The surface we are looking at is a stretch of beta sheet, with its neighbouring loops, on an IPT/TIG domain of the chimpanzee hepatocyte growth factor receptor. It mixes nonpolar, polar and charged side chains, and a 63-residue minibinder lays its first two helices across it.

Here is the target: PVITSISPKYGPMAGGTLLTLTGNYLNSGNSRHISIGGKTCTLKSVSNSILECYTPAQTISTEFAVKLKIDLANRETSIFSYR

And here is the starting binder: MSEAEMDAMEANFKRAVKRVARKTGASEDEVLDLFPIVSRELRRRPPAEWDAVVERALRRARS

The structures are computed, and every change in binding we discuss is a prediction rather than a measurement. Each round mutates the template, meaning the best binder so far.

Round one pairs Glu3Asp with Lys18Arg, both in helix 1, and the variant is predicted to bind more tightly. The shorter acid at position 3 still rests against the target's Lys9, and neither side chain at 18 keeps a steady hold on the target. The contacts don't explain the gain, and both mutations enter the template.

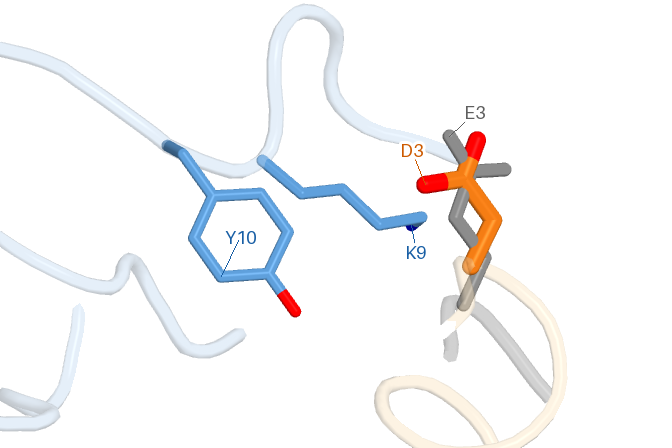
Glu3Asp beside target Lys9 and Tyr10, with the old side chain gray, the new one orange and target residues blue. In every panel, a dashed line is a polar contact in that particular model; the text follows the consensus of the predictions, so the two can differ.

In round two, Glu10Asp and Asp33Lys come out far behind in the prediction. In the template, Glu10 on helix 1 hydrogen-bonds to target Ser78, while Asp33 on helix 2 forms a salt bridge with target Lys67. The variant cannot be placed reliably, so either the shorter reach or the reversed charge could be responsible.

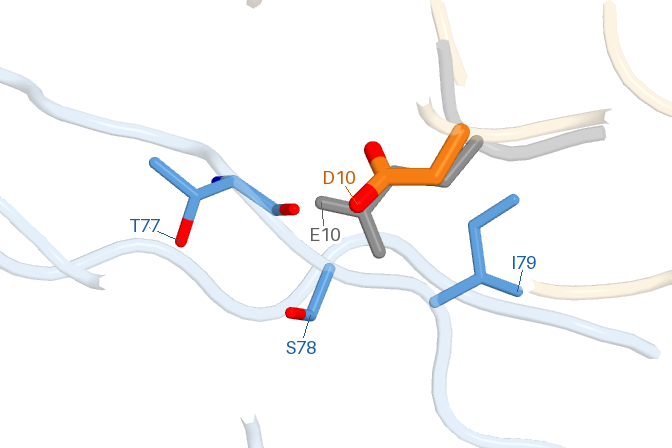
Glu10Asp near target Thr77, Ser78 and Ile79.

Round three is Phe35Met, in helix 2, and it is expected to enhance affinity greatly. Methionine touches the same target residues as the ring did, Glu63, Phe64 and Ile79, while the binder's Ser39 loses a hydrogen bond to target Thr62. Perhaps a flexible chain fits this spot better than a rigid ring. We carry Met35 forward.

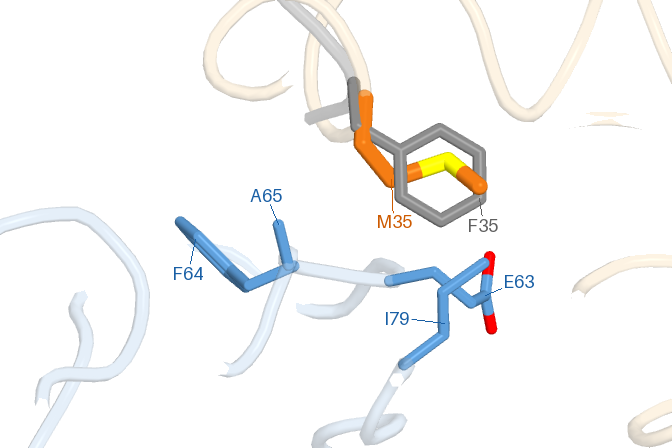
Phe35Met with target Glu63, Phe64, Ala65 and Ile79.

With Asp7Trp and Lys14Arg, in round four, predicted affinity is much lower. On the template's first helix, Asp7 pairs with target Lys9, and Lys14 reaches target Glu76 and the backbone of Thr77. No dependable bound structure emerges. Trading a salt bridge for a bulky ring is a plausible cause, though the arginine may contribute.

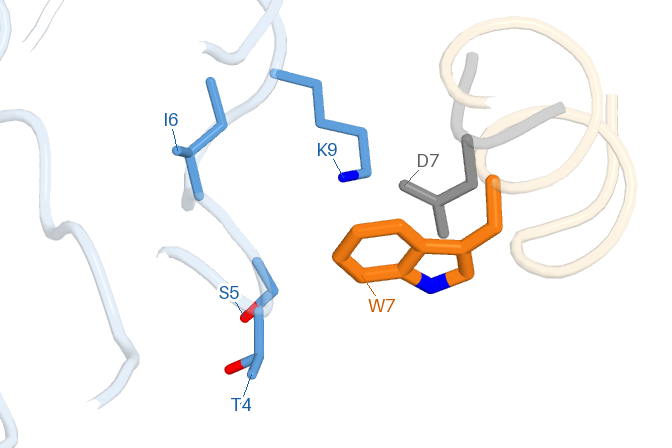
Asp7Trp laid onto the template's pose, near target Thr4, Ser5, Ile6 and Lys9.

Round five takes Asp33Lys alone, and it is predicted to be very harmful. The acid that paired with target Lys67 becomes a positive charge, which presumably repels it, and the binder's position becomes uncertain. This mutation would be enough to account for round two, leaving the effect of Glu10Asp unknown.

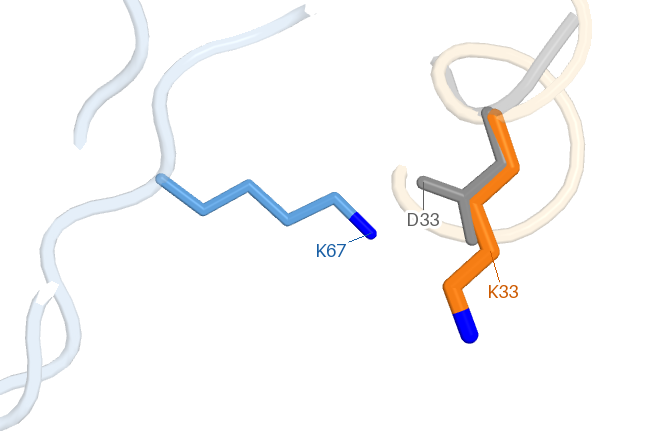
Asp33Lys superimposed on the template's pose, beside target Lys67.

Round six combines Glu10Lys with Leu32Val, giving a binder predicted to bind far more weakly. The template's Glu10 hydrogen-bonds to target Ser78 and the Ile79 backbone, and its Leu32, on helix 2, lies against target Ala65, Lys67 and Thr77. Lacking a trustworthy model of the variant, we can only suspect lost hydrogen bonds, looser packing or both.

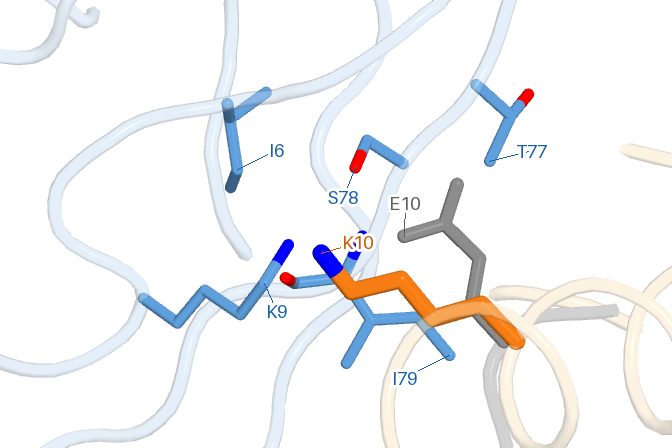
Glu10Lys overlaid on the template's pose, with target Lys9, Thr77, Ser78 and Ile79.

Ser2Tyr and Met6Tyr, in round seven, are expected to reduce affinity sharply. Ser2, in the binder's opening loop, only grazes target Tyr10, but Met6 on helix 1 nestles among target Lys9, Tyr10, Glu63, Ile79 and Ser81. A ring may not fit there, although the variant's placement is unclear and the two effects cannot be separated.

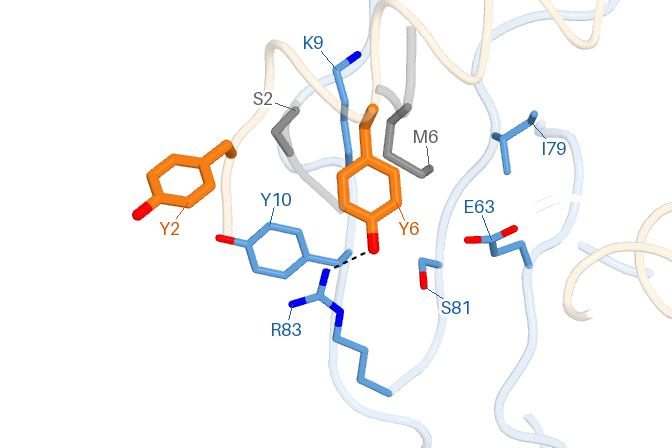
Met6Tyr and Ser2Tyr among target Lys9, Tyr10, Glu63, Ile79, Ser81 and Arg83.

Round eight brings Asp33Ser and Met35Gly, and the prediction puts them far behind. Serine cannot keep the salt bridge to target Lys67, and glycine has no side chain to offer target Glu63, Phe64 and Ile79. Glycine may also loosen helix 2. These are inferences, since the variant finds no convincing position.

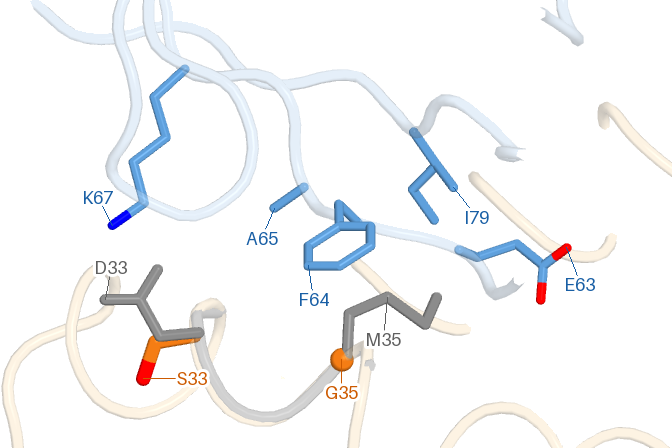
Met35Gly and Asp33Ser laid onto the template's pose, by target Glu63, Phe64, Lys67 and Ile79.

For round nine we have Met35Leu and Ala48Ser, and predicted affinity is higher. Leucine keeps the contacts with target Glu63, Phe64 and Ile79, and the binder's Met9 replaces its Phe13 against that isoleucine. Position 48, in helix 3, makes no lasting target contact either way. A snugger fit by leucine is plausible, but it isn't tested alone. Both mutations join the template.

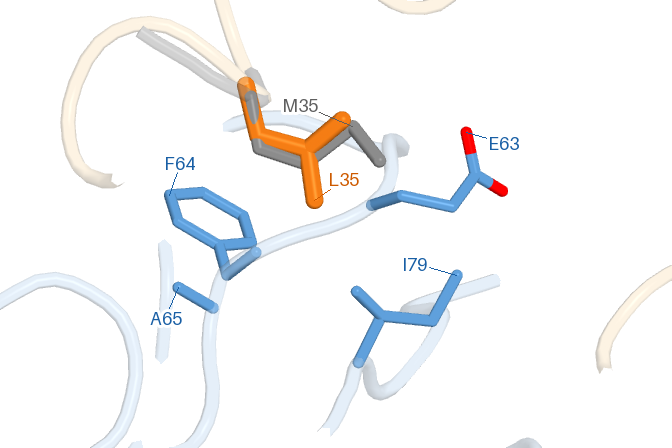
Met35Leu facing target Glu63, Phe64, Ala65 and Ile79.

Round ten, Leu32Glu with Leu35Lys, is predicted to be severely harmful. The template's Leu32 leans on target Lys67 and Thr77, and its Leu35 covers the patch around target Phe64 and Ile79. The variant has no reliable bound arrangement, probably because burying charges in place of these leucines is costly.

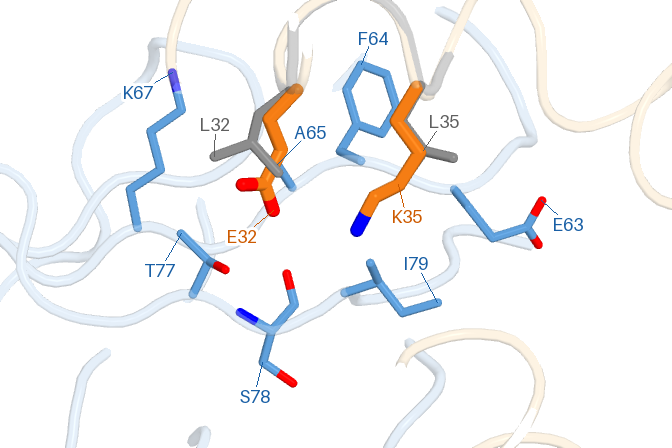
Leu35Lys and Leu32Glu overlaid on the template's pose, with target Phe64, Ala65, Lys67, Thr77 and Ile79.

In round eleven, a binder with Asp29Ile and Asp33Asn is predicted to bind much more weakly. Asp29, on helix 2, forms salt bridges with target Lys67 and Lys69, whereas isoleucine just touches target Asn74. At position 33, asparagine reduces the salt bridge with Lys67 to a hydrogen bond. The target's lysines seem to need negative partners.

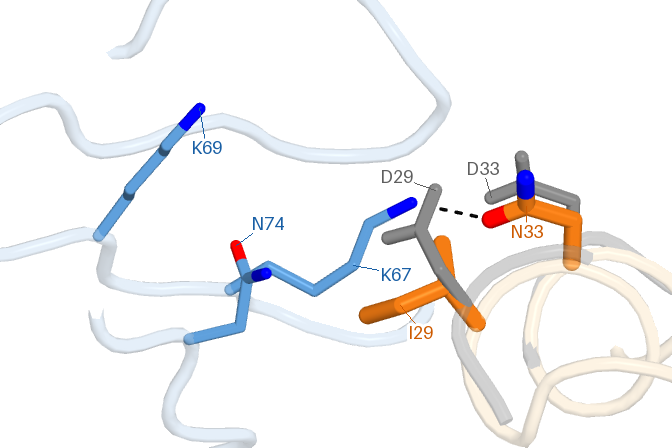
Asp29Ile and Asp33Asn near target Lys67, Lys69 and Asn74.

Met6Arg, in round twelve, comes out a long way behind in the prediction. Methionine's niche includes target Tyr10 and Ile79, with Lys9 alongside. We cannot say where the variant sits, but a bulky positive group probably suits neither the nonpolar surface nor the neighbouring lysine.

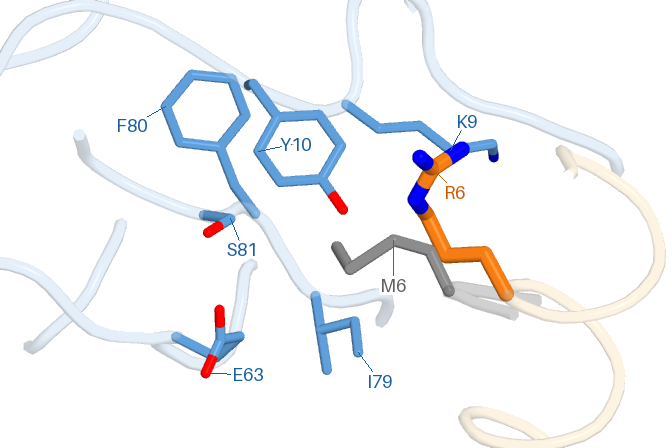
Met6Arg superimposed on the template's pose, among target Lys9, Tyr10, Glu63, Ile79 and Ser81.

Round thirteen is Asp3Asn, which is predicted to be harmless, leaving affinity about the same. Acid and amide both rest against target Lys9, suggesting that this contact doesn't depend on charge. The template keeps Asp3.

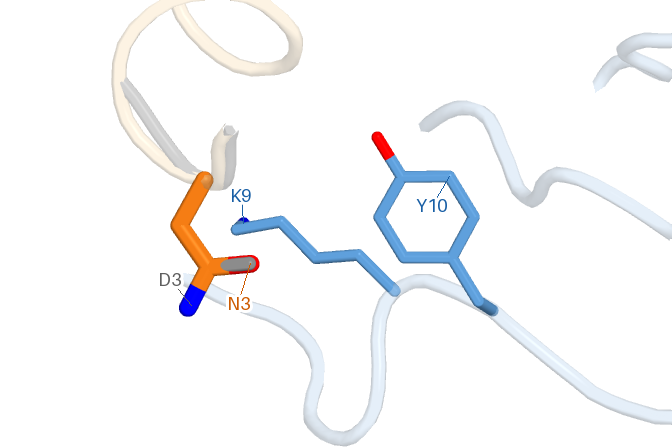
Asp3Asn beside target Lys9 and Tyr10.

Round fourteen joins Ser2Phe to Lys14Leu, and together they are expected to reduce affinity greatly. Position 2 loses its light touch on target Tyr10. Leucine still meets target Thr77, but cannot make lysine's hydrogen bond to its backbone. The binder's Met1 and Met6 also let go of Tyr10, and its Met9 leaves target Ile79, so the cost may be spread over several contacts.

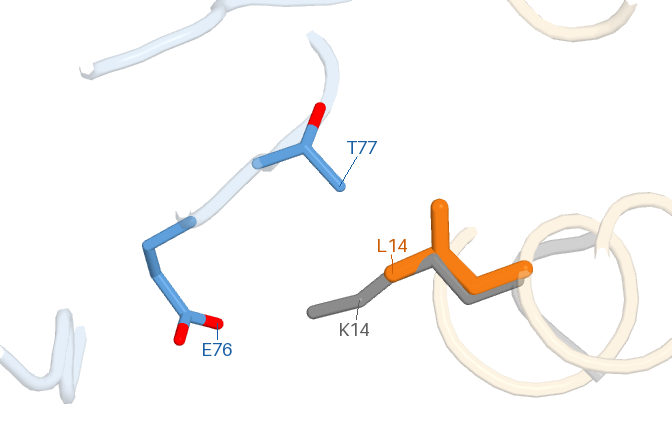
Lys14Leu next to target Glu76 and Thr77.

With Met1Tyr and Ser2Tyr in round fifteen, predicted affinity is far lower. Tyr2 reaches target Tyr10 and hydrogen-bonds to target Ser81 and Arg83. But position 1 gives up its backbone hydrogen bond to Tyr10 and its contact with target Glu63, while the binder's Met6 and Met9 lose target Tyr10 and Ile79, respectively. The new contacts apparently don't repay those losses.

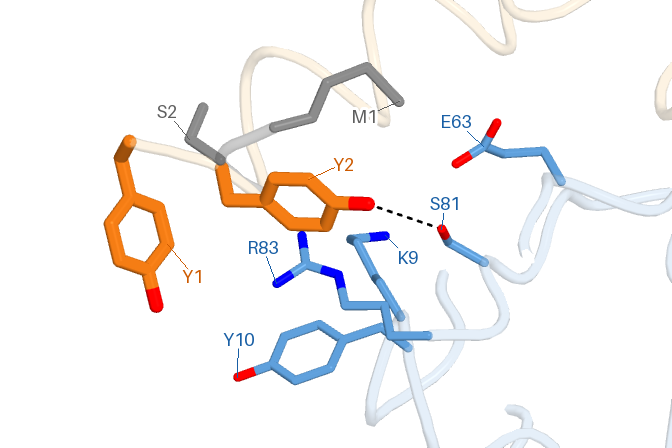
Ser2Tyr and Met1Tyr with target Lys9, Tyr10, Glu63, Ser81 and Arg83.

Round sixteen introduces Glu10Trp and Asp29Glu, and the variant is predicted to bind more weakly. Tryptophan lies along target Thr77, Ser78 and Ile79 without the hydrogen bond to Ser78. Glu29 keeps the salt bridges to target Lys67 and Lys69 and adds one to Arg75, but loses the backbone hydrogen bond with Lys67. Elsewhere, backbone hydrogen bonds form with target Arg83 and Thr62, while some contacts with Tyr10 and Ile79 disappear. Neither mutation can be singled out.

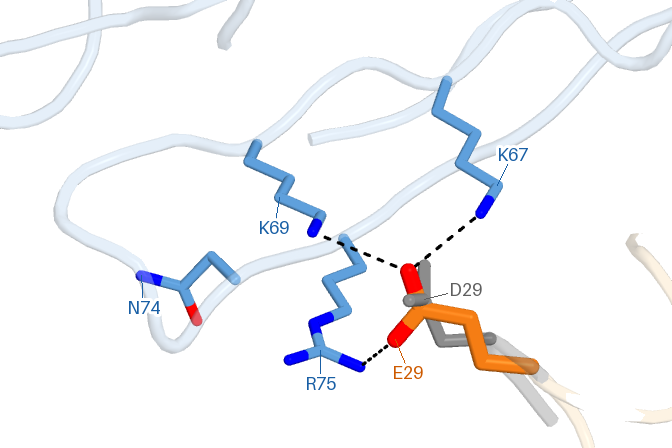
Asp29Glu among target Lys67, Lys69, Asn74 and Arg75.

The best of the series is therefore the template from round nine. It carries Glu3Asp, Lys18Arg, Phe35Leu and Ala48Ser, has a confidently modelled interface, and is predicted to bind far more tightly than the start.

Here is its sequence: MSDAEMDAMEANFKRAVRRVARKTGASEDEVLDLLPIVSRELRRRPPSEWDAVVERALRRARS

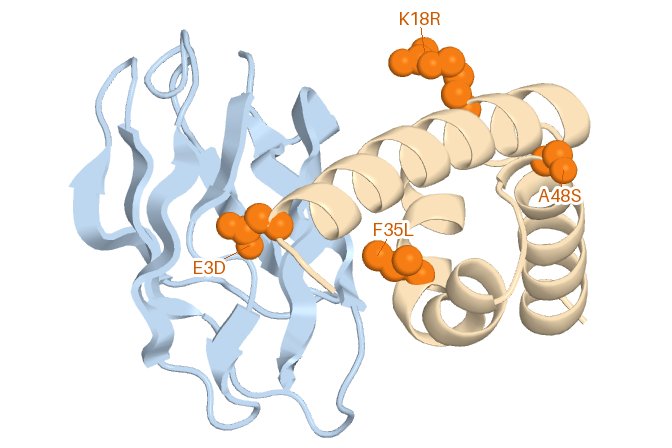
The whole final complex, with the target pale blue, the binder pale orange and the side chains that differ from the start as orange spheres.

So what does this target want from a binder? The predictions favor nonpolar, nonaromatic side chains over its sheet: methionine at binder position 6, leucine at 32, and leucine or methionine at 35, facing target Phe64 and Ile79. Around these they favor acids at 29 and 33 for target Lys67 and Lys69. They also support keeping the binder's Asp7 for target Lys9, Glu10 for target Ser78, Lys14 for the target's Thr77 backbone and Met1 beside target Tyr10. The evidence is firmest at positions 6, 33 and 35, which are each mutated alone. The binder's Pro36, Ser39 and Arg43 meet the target too, but go untested, and position 3 tolerates an amide.

The predictions argue against a positive charge at 6 or 33. Less directly, through paired mutations, they disfavor charging the two leucines, removing the acids opposite the target's lysines, and putting aromatic rings in the opening loop, even when those rings make new contacts.